The starting design is a nanobody that sits against an OmpR/PhoB-type domain-containing protein from Vibrio, mainly through CDR2 and CDR3.

Target: MPINIEFHAGSLALVIEKRHKKKTEPFSLTLTRSEFLVLKELASNCGKHLSKEHLFRIGWPDSYVGSNSLPMTIMSLRKKLHLVGDFWEISTIQRHGYSLNVAMYYRQTKIKVTF

Starting nanobody: QVQLQESGGGLVQPGSSLRLSCAASGFNFKEYAMHWVRQAPGKGPEWVSIITGIVALPNYATSVKGRFSISRDNPSKTLYLQMNSLRPEDSAVYYCARKGGIPGVGNNPLRRIDYRGQGTQVTVSS

In silico complex, binder last:
């Protein structure tokens, strides 16, 4: 069963729907600006290890923030992804950064992402 | 406290259908992915199916794909497994289980189960 996942920059929303389901309401998840930018970068590079320094620059392009901003944003994203079904998982890469991967239960599911 | 109560098992002939139910309580059901797991006599547990919470996205073990259908009704806090074209090798105790535990590396689908019910017996025999 294919899934569509859409990133909507205007509303800072992640919209999730099952492509072949008859008339199901899409689920929309509202994100903070930093959550949106960090998740979009992780999803654009699904499976790759992204450094903390890179993700800081992506998520806070206009400001200096404390060192806890990225870990707290990742924690919030994990809670939000868990709420929508946890088909994406964010892994901590010790002393480097983070990676987003498709959960093992859905590795053969067609996931189409629109940025 | 988390409670999961399975029902709907029985003794049926090959090719028959059964529908299992699982009544959930003690947690916010719609926020958790749920599993079906089965255990045949003398064998280890086998993951059967998962369905995510709000989006309700199902997936299945290769051995049951196309024959079994997982579903959920979040208002009634009930998980279902429709089992069609039953075979003798489907005979097992079937458990409803909640997804939990710590994400980790590896391919073991049973690692992400924190609670399960007492199970319901399915026997497929001619």
């Amino acid at each position: 069963m294919p899934i569509n996942i859409e990133f909507h920059a205007g509303s800072l929303a992640l919209v999730i729907e099952k492509r072949h389901k008859k008339k199901t309401e899409p689920f929309s998840l509202t994100l903070t600006r930093s959550e949106f930018l960090v998740l979009k970068e992780l999803a654009s590079n699904c499976g790759k290890h992204l450094s903390k320094e890179h993700l800081f620059r992506i998520g806070w392009p206009d400001s200096y923030v404390g060192s806890n901003s990225l870990p707290m944003t990742i924690m919030s994203l994990r809670k939000k992804l868990h709420l929508v079904g946890d088909f994406w998982e964010i892994s901590t890469i010790q002393r480097h950064g983070y990676s987003l991967n498709v959960a093992m239960y859905y590795r053969q599911t067609k996931i189409k992402v629109t940025f | 406290q988390v409670q999961l109560q399975e029902s709907g098992g029985g003794l049926v002939q090959p090719g028959s259908s059964l529908r299992l139910s699982c009544a959930a309580s003690g947690f916010n059901f719609k926020e958790y992915a749920m599993h079906w797991v089965r255990q045949a006599p003398g064998k280890g547990p086998e993951w059967v199916s998962i369905i995510t919470g709000i989006v309700a996205l199902p997936n299945y073990a290769t051995s049951v794909k196309g024959r079994f259908s997982i579903s959920r009704d979040n208002p009634s806090k009930t998980l279902y497994l429709q089992m069609n074209s039953l075979r003798p090798e489907d005979s097992a105790v079937y458990y409803c289980a909640r997804k939990g535990g710590i994400p980790g590396v590896g391919n073991n689908p049973l690692r992400r189960i924190d609670y399960r019910g007492q199970g319901t017996q399915v026997t497929v025999s001619s």

Numbering runs sequentially along each chain, not by an antibody scheme. The binder's H35, W47, I50, K99, P109 and R112 surround target Y105. In CDR2, I54, V55 and L57 cover a hydrophobic surface that includes target I16, F27, L83, V84 and Y106. All structures and effects described here come from computational prediction, and real binding may differ.

How does N59Y/K99N compare with the starting baseline?

Result: It ranks worse. Binder N59 in CDR2 normally hydrogen-bonds to the backbone of target Y105, while K99 in CDR3 rests against that residue. The mutant cannot be placed reliably, so neither change can be singled out.

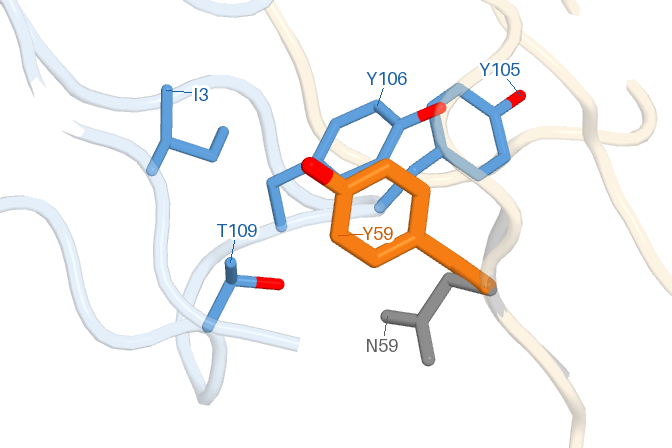
N59Y is laid onto the earlier design's pose near target I3, Y105, Y106 and T109, with the old side chain gray, the new one orange and target residues blue. The close-ups each come from a single predicted structure, whose polar contacts are dashed; the text follows the consensus of the predictions, so the two can differ.

What follows from H35V/T52Y?

Result: The modelled interface deteriorates sharply, leaving no dependable pose. In the baseline, H35 in CDR1 touches target Y105, and T52 in CDR2 meets target G85 and Y106. Tyrosine may be too bulky there, or valine too short to replace histidine.

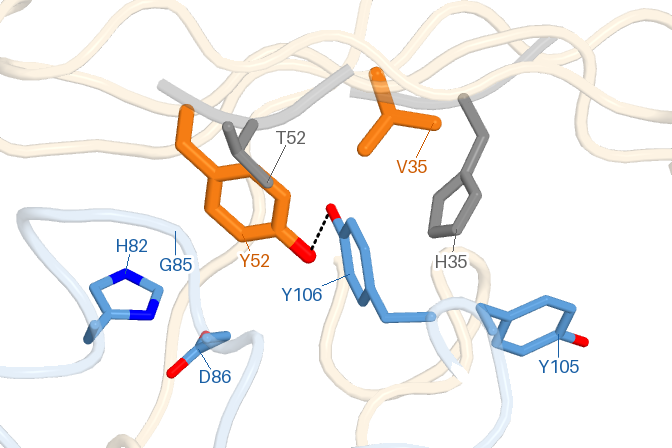
T52Y and H35V are shown with target H82, G85, D86, Y105 and Y106.

How does the CDR2 mutant V55F/N59M fare?

Result: It ranks far worse, and its placement is uncertain. Phenylalanine could crowd the spot where valine meets target I16 and V84, while methionine cannot reproduce asparagine's hydrogen bond.

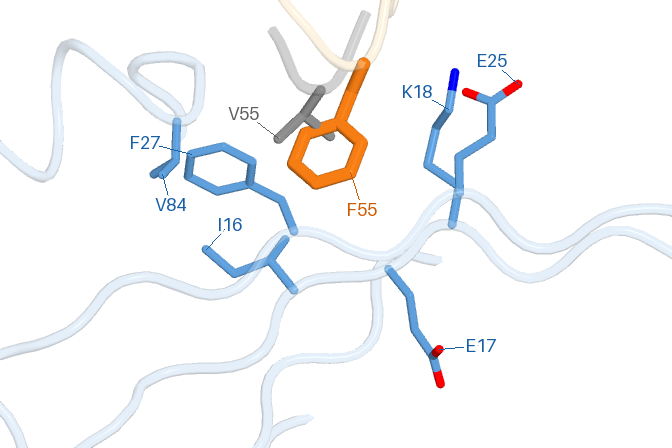
V55F appears among target I16, K18, F27 and V84.

What does A56E do in CDR2?

Result: It is predicted to be neutral and is not kept. Alanine and glutamate both hydrogen-bond to target K18 through their backbone, and the added charge forms no salt bridge.

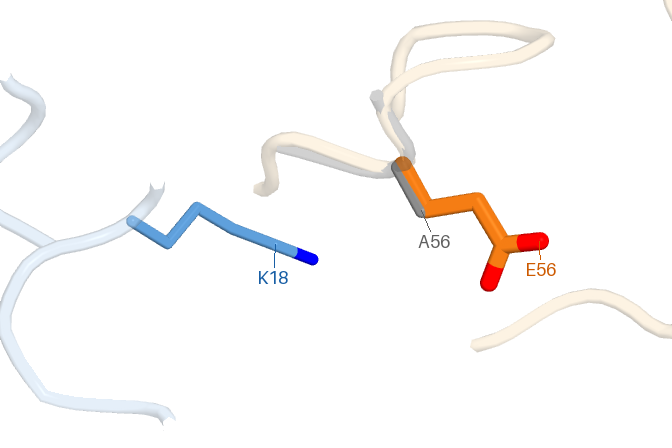
A56E is shown beside target K18.

What is the effect of L57M/P109V?

Result: The pair is predicted to be strongly deleterious. Baseline L57 in CDR2 lies against target I3 and Y106, and P109 in CDR3 against target Y105, each also making a backbone hydrogen bond. The mutant has no reliable pose; leucine's shape or proline's rigidity may be needed.

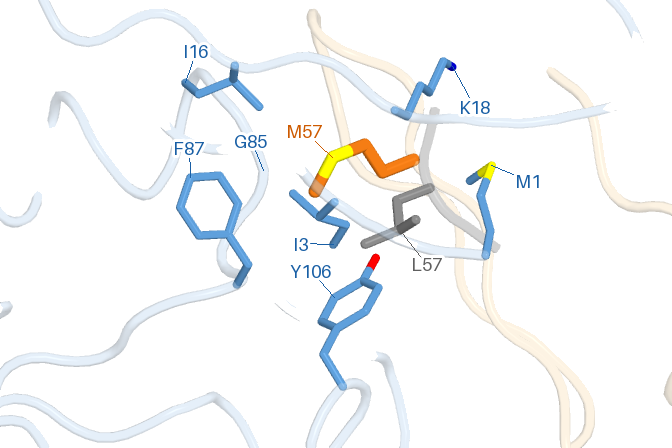
L57M is drawn with target M1, I3, K18, F87 and Y106.

Where does the CDR3 mutant K99H/G101I rank?

Result: It ranks better and becomes the baseline. H99 retains the contact with target Y105 and adds D86. Where glycine made no lasting contact, I101 reaches K79 and H82 on a target helix. Binder T52, V55 and L57 also pick up target F87. Broader packing plausibly explains the gain, though the changes are not tested separately.

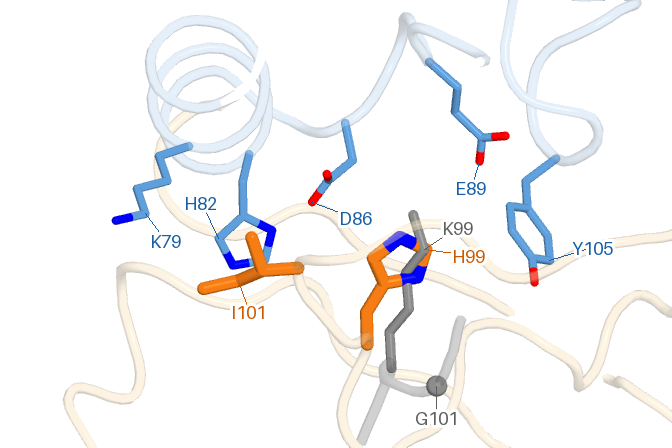
K99H and G101I appear with target K79, H82, D86, E89 and Y105.

What happens with I54L/H99R?

Result: Binding is predicted to diminish. L54 keeps target F27 and adds packing and a backbone hydrogen bond with L83, while R99 forms salt bridges to target D86 and E89. However, backbone hydrogen bonds from binder E31 to target H82 and binder V55 to target K18 disappear. Such losses may outweigh the local gains.

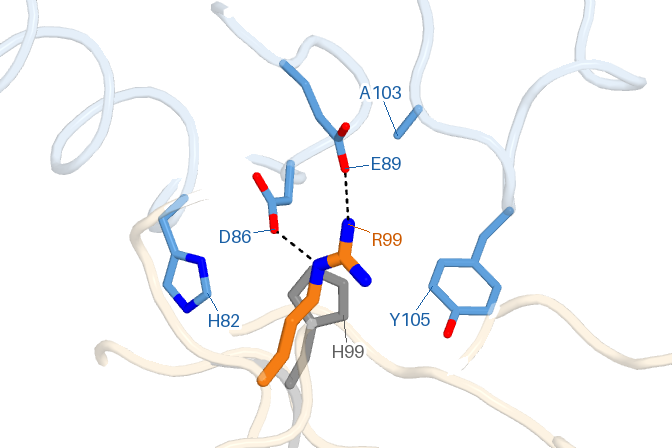
H99R is shown with target H82, D86, E89 and Y105.

How does H35Y/N107M compare?

Result: It ranks worse. Y35 adds a hydrogen bond to target Y105, while M107 in CDR3 gives up a faint contact with target R107. Binder T52, V55 and L57 all lose target F87, suggesting that CDR2 shifts.

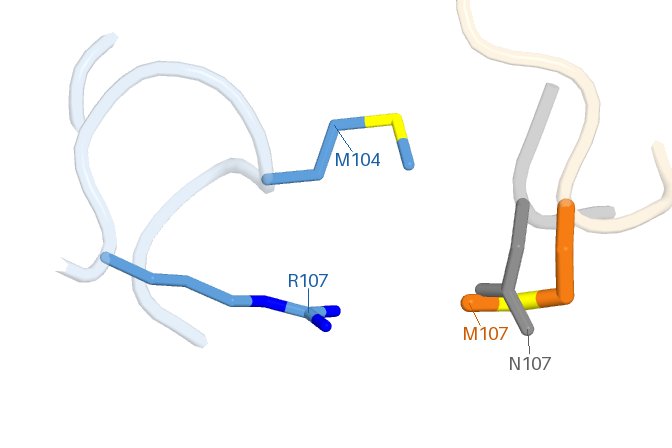
Binder N107M is drawn near target M104 and R107.

What comes of I102G in CDR3?

Result: The modelled interface improves, and the change is carried forward. Isoleucine had no stable partner, and glycine only grazes target R78. Binder R112 loses its packing on target Y105, but binder G104 gains a backbone-to-backbone hydrogen bond with target I90. Glycine may free the loop to settle against that strand.

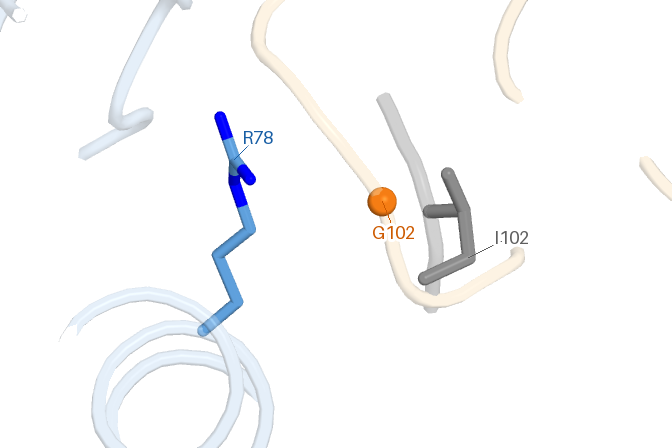
I102G appears beside target R78.

How does N59I/G102S fare?

Result: It is predicted to diminish binding greatly, and no trustworthy pose emerges. Isoleucine cannot make N59's side-chain hydrogen bond to target Y105, and serine may restrict CDR3. Either could be responsible.

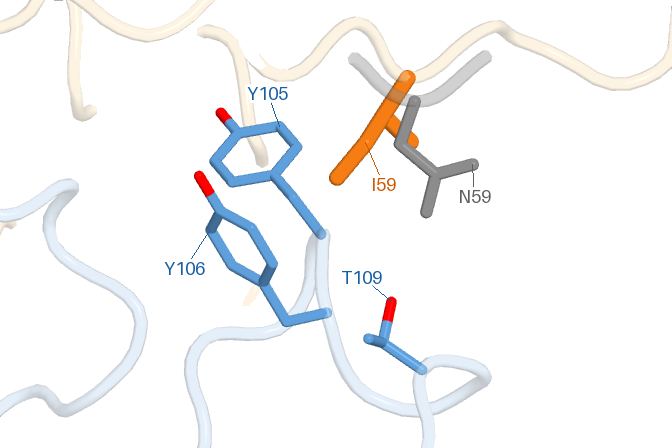
N59I is shown with target Y105, Y106 and T109.

What does A56E do on the present baseline?

Result: The ranking again stays about level, so alanine remains. The backbone hydrogen bond to target K18 persists with either side chain.

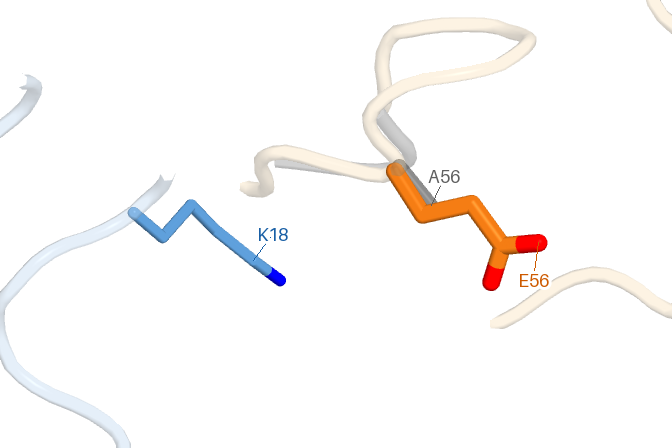
A56E is drawn with target K18.

What is the effect of N59T?

Result: It is predicted to be neutral and is not adopted. Threonine preserves the hydrogen bond to target Y105's backbone and the packing on Y106. Tyrosine, methionine and isoleucine here all belong to poorer mutants, suggesting a preference for a small polar residue, although each came with another change.

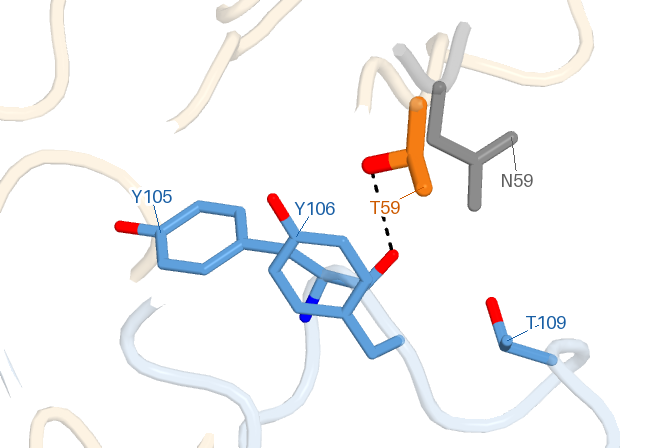
N59T appears with target Y105, Y106 and T109.

Where does V55D rank?

Result: It ranks far worse. Aspartate forms a salt bridge with target K18 but gives up valine's backbone hydrogen bond to it and its packing on target F87. Binder I50, T52 and I54 also lose contacts with target aromatics. A charge probably disrupts this hydrophobic patch.

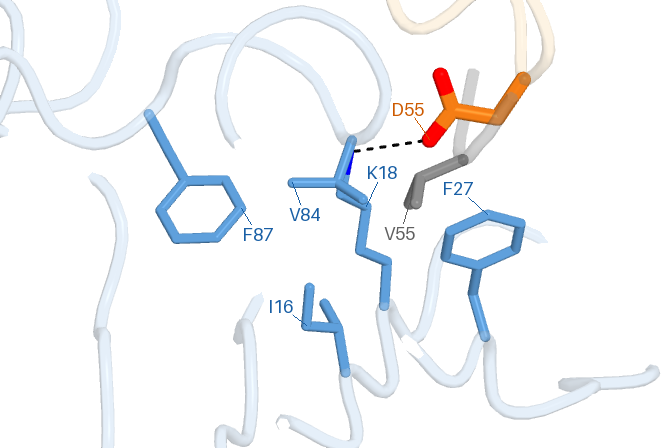
V55D is shown among target I16, K18, F27, V84 and F87.

What follows from G106D/N107D in CDR3?

Result: The pair is predicted to be deleterious. Binder D107 turns a hydrogen bond with target R107 into a salt bridge, while D106 loses glycine's light contacts with target E89, M104 and R107. Repulsion from E89 or reduced loop flexibility might be the cost.

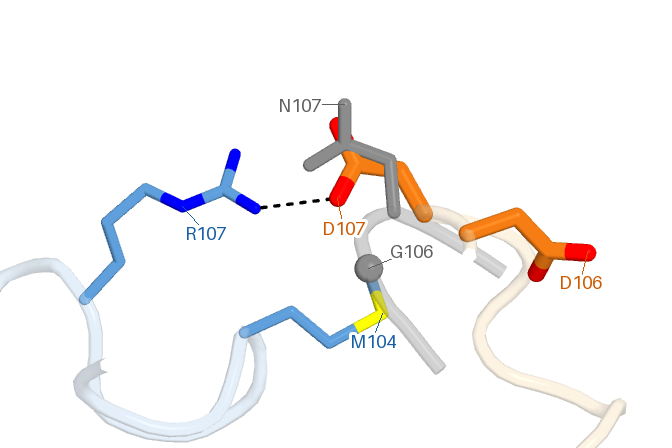
Binder N107D and G106D are drawn with target M104 and R107.

How does A56Y/R112Y compare?

Result: The modelled interface deteriorates. Y56 adds packing against target K18 and H20, and Y112 in CDR3 trades the salt bridge to target E89 for a hydrogen bond and packing. The backbone bonds from binder G104 to target I90 and binder V55 to target K18 vanish, which may contribute.

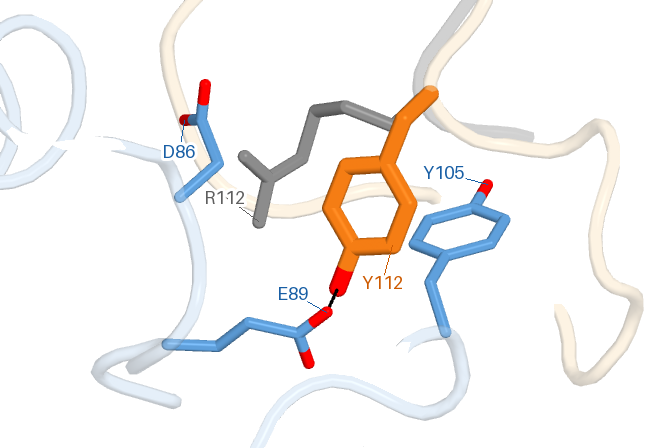
R112Y appears with target D86, E89 and Y105.

What happens with T52G/N108V?

Result: It is predicted to boost binding, and both changes are kept. G52 gives up threonine's packing on target G85, F87 and Y106, only brushing Y106, and V108 in CDR3 stays marginal, near target M104. Elsewhere, binder I54 gains target L83, H99 hydrogen-bonds to target D86, and V55 gains target V84 while losing its backbone bond to K18. The loops may seat more closely, but the contacts do not reveal which change matters.

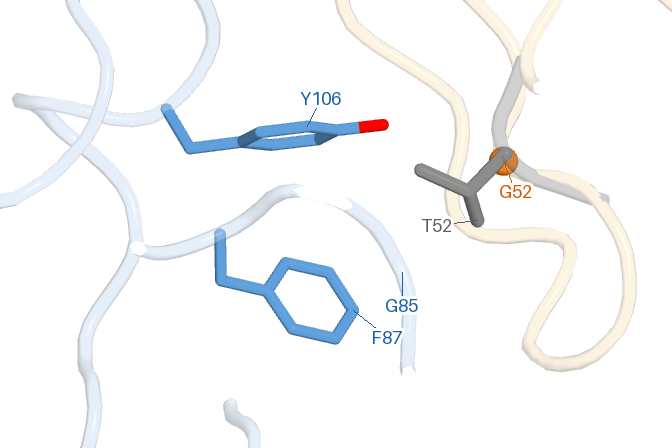
T52G is shown with target G85, F87 and Y106.

The best design overall carries T52G/K99H/G101I/I102G/N108V. It ranks far better than the start, and its interface is predicted with confidence.

Final nanobody: QVQLQESGGGLVQPGSSLRLSCAASGFNFKEYAMHWVRQAPGKGPEWVSIIGGIVALPNYATSVKGRFSISRDNPSKTLYLQMNSLRPEDSAVYYCARHGIGPGVGNVPLRRIDYRGQGTQVTVSS

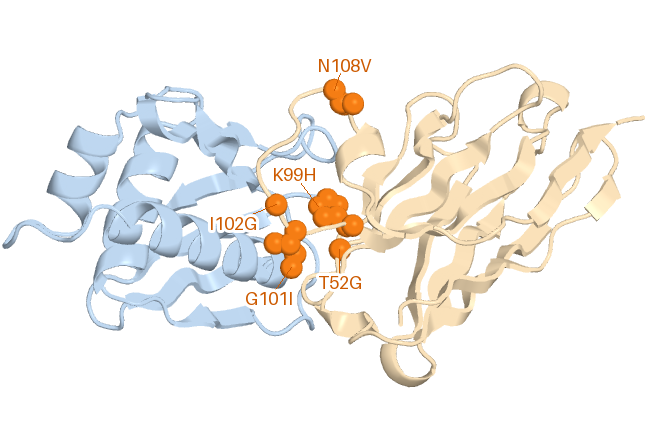
The whole final complex has the target in pale blue and the binder in pale orange, with side chains that differ from the start as orange spheres.

For this target, the predictions favor a binder that encloses target Y105 with H35, W47, I50, H99, P109 and R112, and offers its backbone a small polar partner, asparagine or threonine, at position 59. They favor aliphatic I54, V55 and L57 over the hydrophobic surface around target F27, V84 and F87, while binder position 56 tolerates alanine or glutamate. In CDR3, the preferred combination puts H99 by target D86, a hydrophobic I101 on the helix, and glycine at 102, which appears to let the loop's backbone bond to the target strand at I90. Glycine at binder position 52 is also favored, at least alongside V108.

The clearest thing to avoid is aspartate at binder position 55. Paired changes also caution against large aromatics at 52 and 55, and against replacing L57 and P109 together. New salt bridges do not by themselves raise predicted binding: the mutants that gain them here also lose packing or backbone contacts, and rank worse.